Client: This site mixes greasy helical surfaces with lysines and acidic residues, so a binder has to cover the former without stranding the charges. The target is a phage protein from Desulfallaceae, possibly a single domain of it, and the binder is a nanobody.

Target: MAVVTLDRERNFQVTGETIERINDKYGSLEIAVQELKKLNIHAFITVVWALLAEDDPDLTFEGVARLLYARPDIMKQVDEAIVQAFSETNIVEE

Starting nanobody: QVQLQESGGGLVQPGGSLRLSCAASGTNSSILYMGWYRQAPGKERELVASIYLFSGTDYAESVEGRFTISRDNVKNTLYLQMNSLKPEDTAMYYCRDYLTNSWGQGTQVTVSS

Predicted complex (target, then binder):
């Protein structure tokens, strides 16, 4: 479980809701990754929002954006938490 | 499935330079969150450098100032520029995609007089 201190300690993890949220916004994780390669901030916020689905199901996309903008100093921690959350899944190159 | 292929290793004298490449392919390939690792004979594999989407790069203390990690999103390729090479840098070098936890097969770097 990957933790980032935003307004409180928040747990980043990949769940079924994570995949559903990304699919709802972008159609697939692969499409979302292509947008991230373009440095699309909307795609980045979507991924973070999706990773927080179990931590706080009521947190909105705009709520996540506000949390990230309030803490410009935490982008490294967020990037590391994304890596940790995806690394904790049992999905391996298939 | 992500496939990673390293290249650019070889034999070089101390003080020399090499540039390693890691080409990524496959349906889930990304180069957003990547790292270079190395393993010398009889030692554990160790982190050399990481690159992240927005927060930049990190380096092992032993290579900081000499090595530079970078990526090319168009070519889907990760690089490691290695300058001022030392015999201690001799190792098999591997790239890793953190999102898929995938590893390349490695490229050998040998630094000797």
């Amino acid at each position: 479980m990957a933790v980032v201190t935003l307004d409180r300690e928040r747990n980043f993890q990949v769940t079924g809701e994570t995949i559903e949220r990304i699919n709802d916004k972008y159609g697939s994780l692969e499409i979302a990754v292509q947008e991230l390669k373009k440095l699309n901030i909307h795609a980045f916020i979507t991924v973070v929002w999706a990773l927080l689905a179990e931590d706080d199901p009521d947190l909105t996309f705009e709520g996540v954006a506000r949390l990230l903008y309030a803490r410009p100093d935490i982008m490294k921690q967020v990037d590391e938490a994304i890596v940790q959350a995806f690394s904790e899944t049992n999905i391996v190159e298939e | 499935q992500v496939q990673l292929q390293e290249s650019g290793g070889g034999l070089v004298q101390p003080g020399g330079s090499l540039r390693l490449s890691c080409a990524a392919s496959g349906t889930n390939s990304s180069i957003l969150y990547m790292g270079w690792y190395r393993q010398a004979p009889g030692k554990e594999r160790e982190l050399v450098a990481s690159i992240y989407l927005f927060s930049g790069t990190d380096y092992a203390e032993s290579v900081e100032g000499r090595f530079t990690i970078s990526r090319d999103n168009v070519k889907n390729t990760l690089y490691l520029q290695m300058n001022s090479l030392k015999p201690e840098d001799t190792a098999m070098y591997y790239c890793r995609d953190y999102l898929t936890n995938s590893w390349g097969q490695g490229t050998q770097v040998t630094v000797s007089s």

Consultant: Every structure here, and every verdict on binding, comes from computation rather than measurement. Numbering runs sequentially along each chain, without an antibody scheme. All mutations are in the binder, and each variant is compared with the working design, the best so far.

Client: In CDR2, Ser55 lies against target Lys76 and hydrogen-bonds to Asp79. Would Ser55 to Gly be an upgrade?

Consultant: No, a predicted downgrade, with no reliable placement on the target. Glycine may leave the loop too flexible.

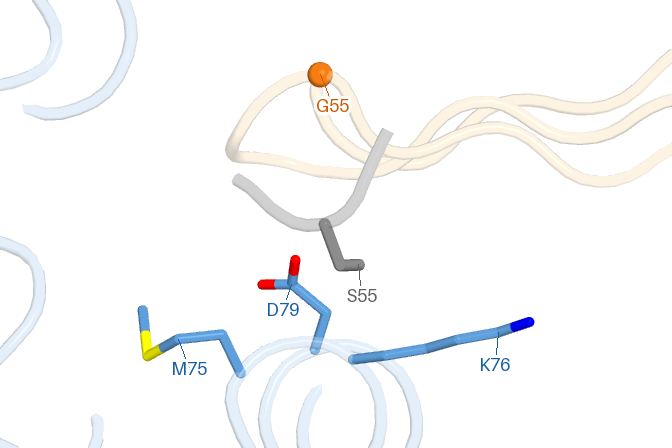
Ser55 to Gly, overlaid on the earlier pose near Met75, Lys76 and Asp79, with the old side chain gray, the new residue orange and target residues blue. In every panel, a dashed line is a polar contact in that particular model; only those that persist from model to model count as bonds in the text.

Client: Phe54 rests on target Phe44 and Met75, its backbone bonding to Asp79. Does Phe54 to Trp leave binding unchanged?

Consultant: Yes, essentially unchanged in the prediction. The larger ring also reaches Leu39, but binder Ser55 loses its packing on Asp79, perhaps offsetting that.

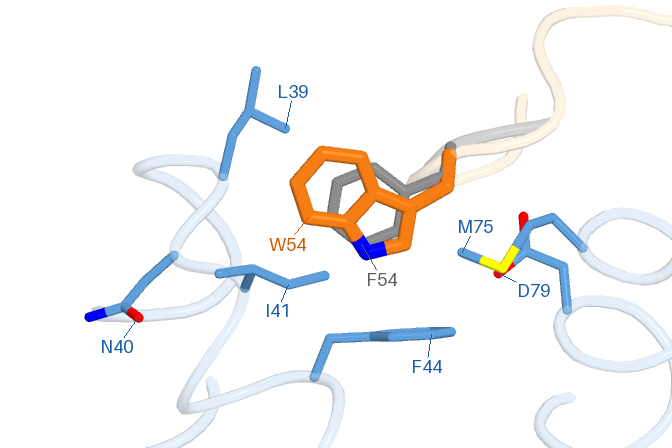
Phe54 to Trp beside target Leu39, Phe44, Met75 and Asp79.

Client: Is Phe54 to Trp with Ser55 to Asp, at those same contacts, harmful or helpful?

Consultant: Neither; it is modelled as roughly neutral. Trp54 spreads onto target Leu39 and Ile41, and binder Leu53 reaches Phe44, but both mutated positions lose their bonds to Asp79. Extra hydrophobic contact may compensate.

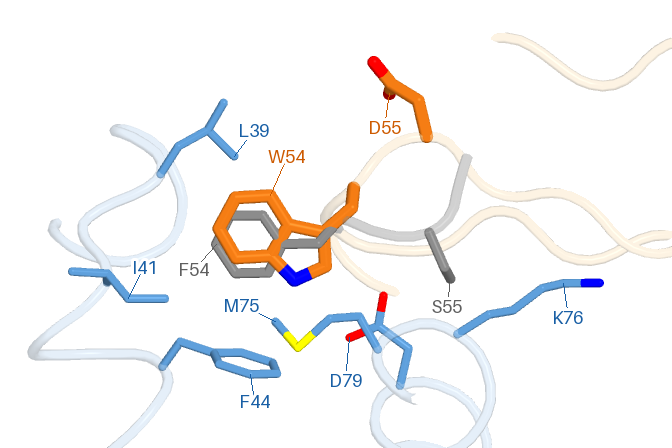
Phe54 to Trp and Ser55 to Asp near target Ile41, Phe44, Lys76 and Asp79.

Client: Does Phe54 to Leu, removing the ring against target Phe44 and Met75, give better affinity?

Consultant: No, about equal predicted affinity. Leucine loses Met75 but keeps Phe44 and the backbone bond, so an aromatic ring seems optional.

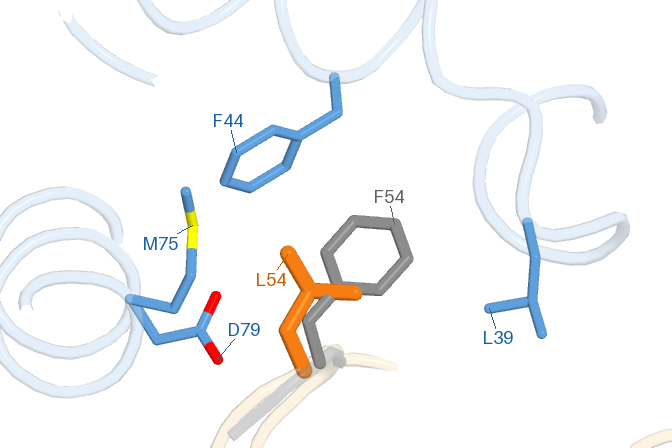
Phe54 to Leu near target Phe44, Met75 and Asp79.

Client: Tyr52 covers target Asp79, Glu80 and Val83, and Tyr98 in CDR3 also meets Val83. Suppose someone swapped in Tyr52 to Asn and Tyr98 to Asp. An upgrade?

Consultant: No, a large predicted downgrade, without a dependable pose. Small polar residues probably cover Val83 poorly, though either mutation could be responsible.

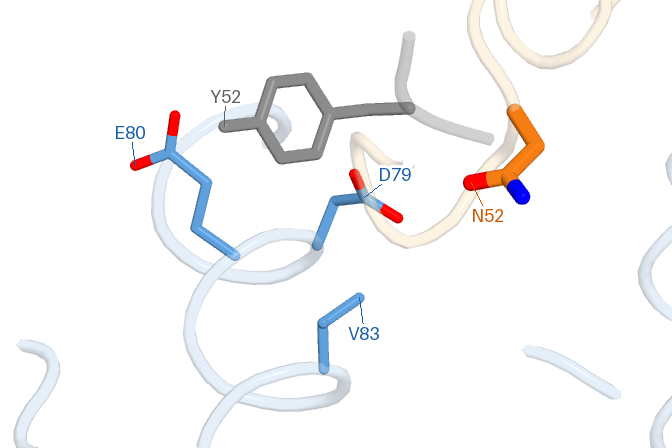
Tyr52 to Asn near target Asp79, Glu80 and Val83.

Client: In CDR1, Ser29 only grazes target Val33 and Lys37. Does Ser29 to Ile leave binding as it is?

Consultant: Yes, as far as the prediction goes. Isoleucine brushes those residues and Gln34, apparently burying too little to matter.

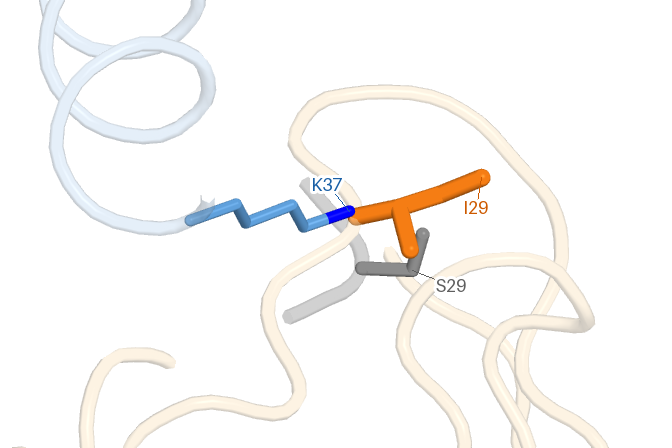
Ser29 to Ile near target Lys37.

Client: Back to the tyrosines around target Val83: is Tyr52 to Arg with Tyr98 to Glu harmful or helpful?

Consultant: Harmful, by the prediction, and the pose becomes uncertain. Arginine might seem suited to the target's acids, but the rings' flat packing may matter more.

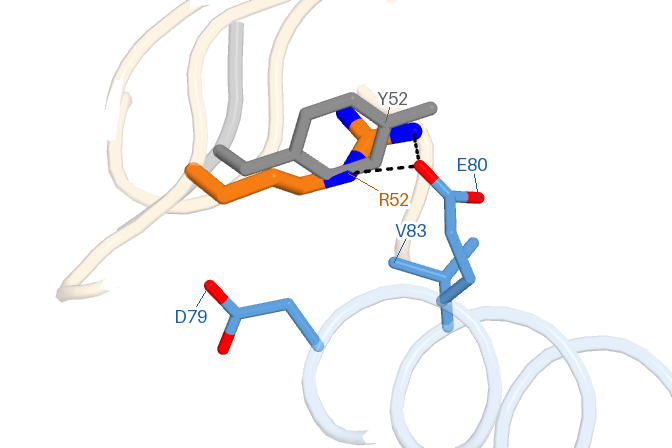
Tyr52 to Arg near target Asp79, Glu80 and Val83.

Client: Leu53 touches target Leu36, while Phe54 meets Phe44 and Met75. Do Leu53 to Tyr and Phe54 to Tyr improve affinity?

Consultant: No, computed affinity is about equal. Tyr53 adds Leu39 and Phe44, and Tyr54 keeps the old contacts. The patch seems to accept bulk without rewarding it.

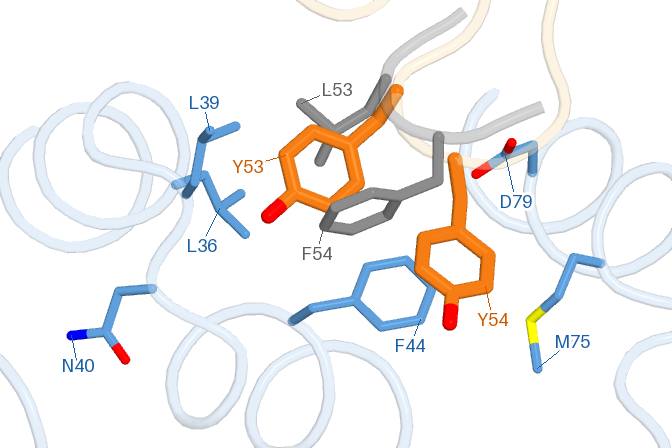
Leu53 to Tyr and Phe54 to Tyr near target Leu36, Leu39, Phe44 and Met75.

Client: Ser30 skims target Val33 and Lys37. Would Ser30 to Ala be an upgrade alongside Phe54 to Leu, over Phe44 and Met75?

Consultant: No, more of a wash in the model. Ala30 stays peripheral, also brushing Gln34, and Leu54 again keeps Phe44 while losing Met75.

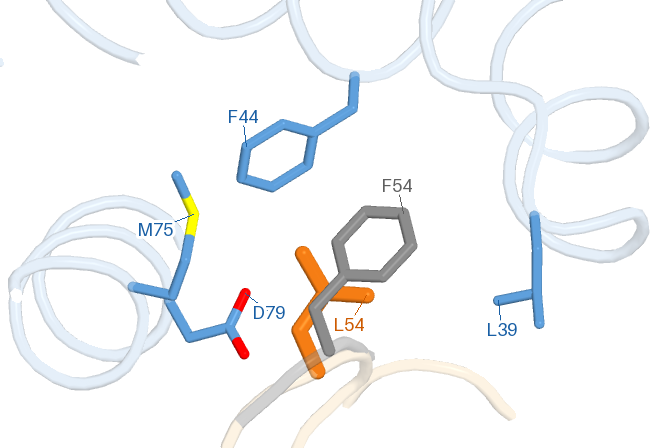
Phe54 to Leu near target Leu39, Phe44 and Met75.

Client: Do Ser29 to Arg, at the fringe by target Lys37, and Tyr52 to Arg, over Asp79, Glu80 and Val83, leave binding unchanged?

Consultant: No, predicted binding goes down, and no convincing pose emerges. Losing the tyrosine is a plausible cause, as is placing a positive charge near Lys37.

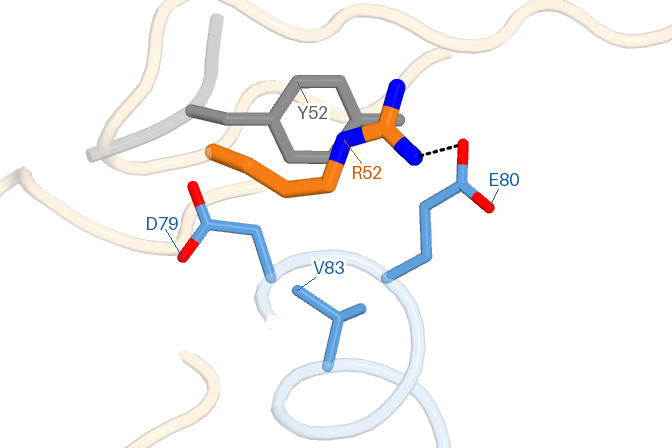
Tyr52 to Arg beside target Asp79, Glu80 and Val83.

Client: Asn28 has no consistent contact, and Ser29 hardly reaches target Val33 and Lys37. Is Asn28 to Ile with Ser29 to Phe harmful or helpful?

Consultant: Helpful in the prediction, and this becomes the working design. The pose shifts: both new residues meet target Leu29 and Val33, and Phe29 also reaches Phe86 and Val92. Binder Thr27 bonds to the backbone of Val92, Phe54 gains Ile41, and Tyr52 trades Glu80 and Val83 for Lys76. Burying more hydrophobic surface probably explains the gain, though neither mutation can take sole credit.

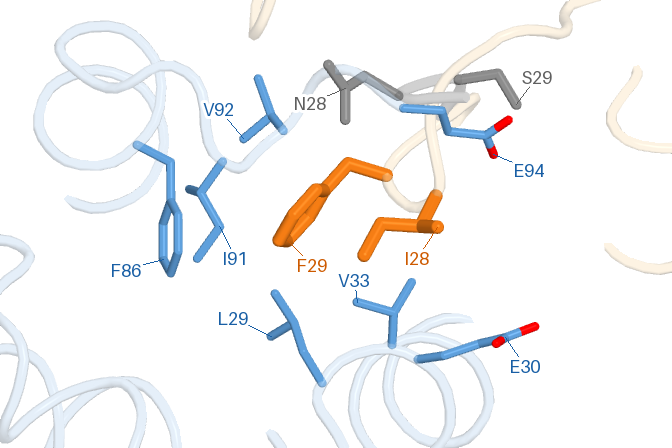
Asn28 to Ile and Ser29 to Phe near target Leu29, Val33, Phe86 and Val92, with the old binder overlaid on the new pose.

Client: Tyr33 hydrogen-bonds to target Asp79 and lies against Ile82 and Val83. Ser55 now touches Met75 and Lys76, still bonding to Asp79. Do Tyr33 to Trp and Ser55 to Ala give better affinity?

Consultant: Yes, better predicted affinity, so both are carried forward. Trp33 keeps the same partners and a hydrogen bond, perhaps covering them more fully. Ala55 gives up the hydroxyl's bond but keeps the backbone one and nestles against Asp79. Elsewhere, binder Leu53 gains a backbone bond to Asp79, and Leu99 gains Phe86 and Ser87.

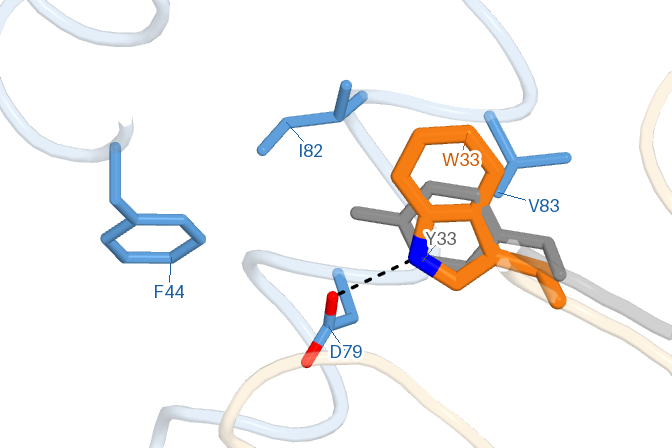
Tyr33 to Trp near target Asp79, Ile82 and Val83.

Client: Tyr52 now rests on target Lys76 and Asp79, and Phe54 on Leu39, Ile41 and Phe44. Would Tyr52 to Arg with Phe54 to Ile be an upgrade?

Consultant: No, a steep predicted downgrade. Arg52 retains only Asp79, without a salt bridge, and Ile54 exchanges Leu39 and Ile41 for Met75. Binder Trp33 also loses its packing on Asp79. Every variant lacking Tyr52 fares worse, which implicates that ring, although it never changes alone.

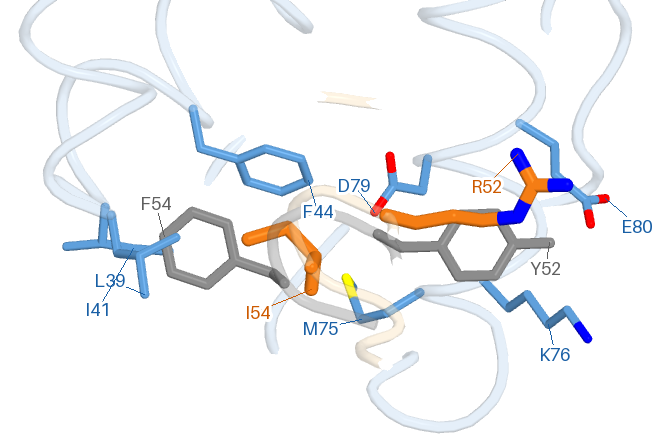
Tyr52 to Arg and Phe54 to Ile near target Leu39, Ile41, Phe44, Lys76 and Asp79.

Client: Leu99 contacts target Val83, Phe86, Ser87 and Val92. Does Leu99 to Val leave binding unchanged?

Consultant: No, predicted binding goes up, and Val99 joins the working design. It keeps the hydrophobic partners and drops Ser87. The shorter side chain may fit more comfortably, but the contacts alone don't explain the gain.

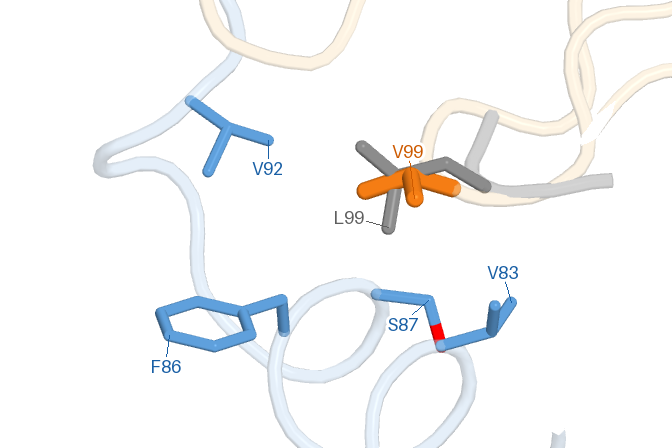
Leu99 to Val near target Val83, Phe86, Ser87 and Val92.

Client: Ile31 just brushes target Lys37, while Leu32 leans on it. Is Ile31 to Tyr with Leu32 to Ser harmful or helpful?

Consultant: Very harmful, according to the model. Tyr31 finds no lasting contact, and Ser32 scarcely reaches Lys37. Leucine probably shields the lysine's hydrocarbon stem, though changing Ile31 could also disturb the loop.

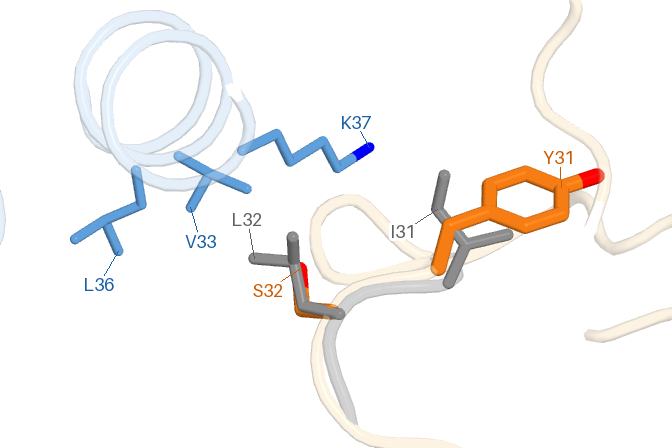
Ile31 to Tyr and Leu32 to Ser near target Val33, Leu36 and Lys37.

Client: Phe54 covers target Leu39, Ile41 and Phe44, and Tyr98 now only grazes Val83. Do Phe54 to Asp and Tyr98 to Arg improve affinity?

Consultant: No, predicted affinity is far poorer. Arg98 forms a salt bridge with Asp79 and touches Val83, but Asp54 all but leaves the hydrophobic patch, and binder Ala55 loses Lys76 and its backbone bond to Asp79. The cost of a charge at that greasy patch probably outweighs the bridge.

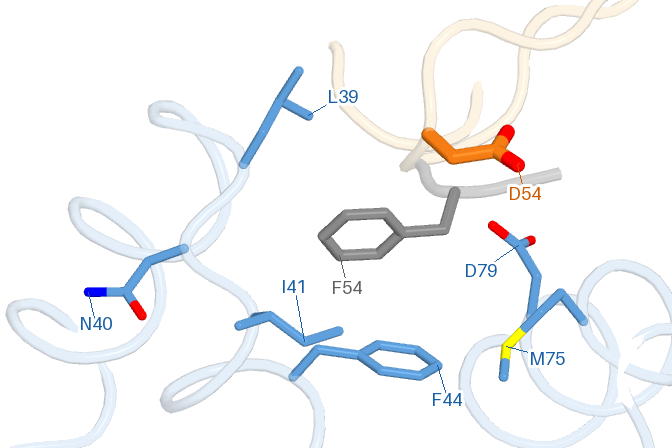
Phe54 to Asp near target Leu39, Ile41, Phe44 and Met75.

Client: Which design comes out best overall?

Consultant: The one carrying Asn28 to Ile, Ser29 to Phe, Tyr33 to Trp, Ser55 to Ala and Leu99 to Val. It is predicted to bind far better than the start, with a confidently modelled interface.

Its sequence: QVQLQESGGGLVQPGGSLRLSCAASGTIFSILWMGWYRQAPGKERELVASIYLFAGTDYAESVEGRFTISRDNVKNTLYLQMNSLKPEDTAMYYCRDYVTNSWGQGTQVTVSS

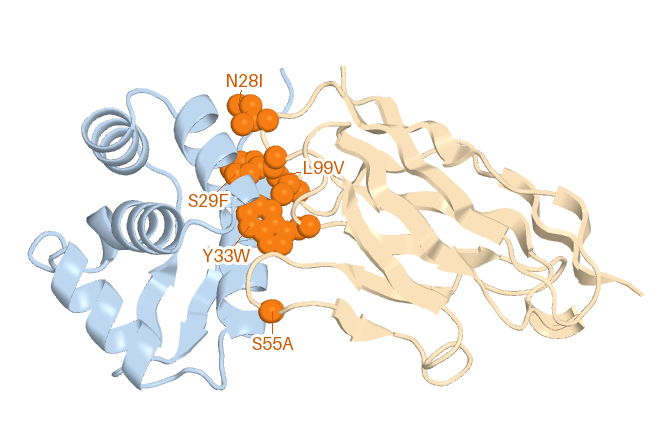
The final complex, with the target pale blue, the binder pale orange and side chains that differ from the start as orange spheres.

Client: What does this target want from a binder?

Consultant: The predictions favor broad hydrophobic coverage anchored by hydrogen bonds. Binder Ile28 and Phe29, with a compact Val99, cover the surface formed by target Leu29, Val33, Phe86 and Val92. Binder positions 53 and 54 suit sizeable hydrophobic or aromatic side chains against target Leu36, Leu39, Ile41 and Phe44.

Target Asp79 is the polar anchor, accepting hydrogen bonds from Trp33 and the CDR2 backbone, where alanine serves at 55. Keep binder Tyr52 and the salt-bridging Asp58 against target Lys76, and Leu32 against Lys37. The predictions discourage glycine at 55 and, less certainly because those mutations come in pairs, a charge at 54 or polar replacements for Leu32 and Tyr52.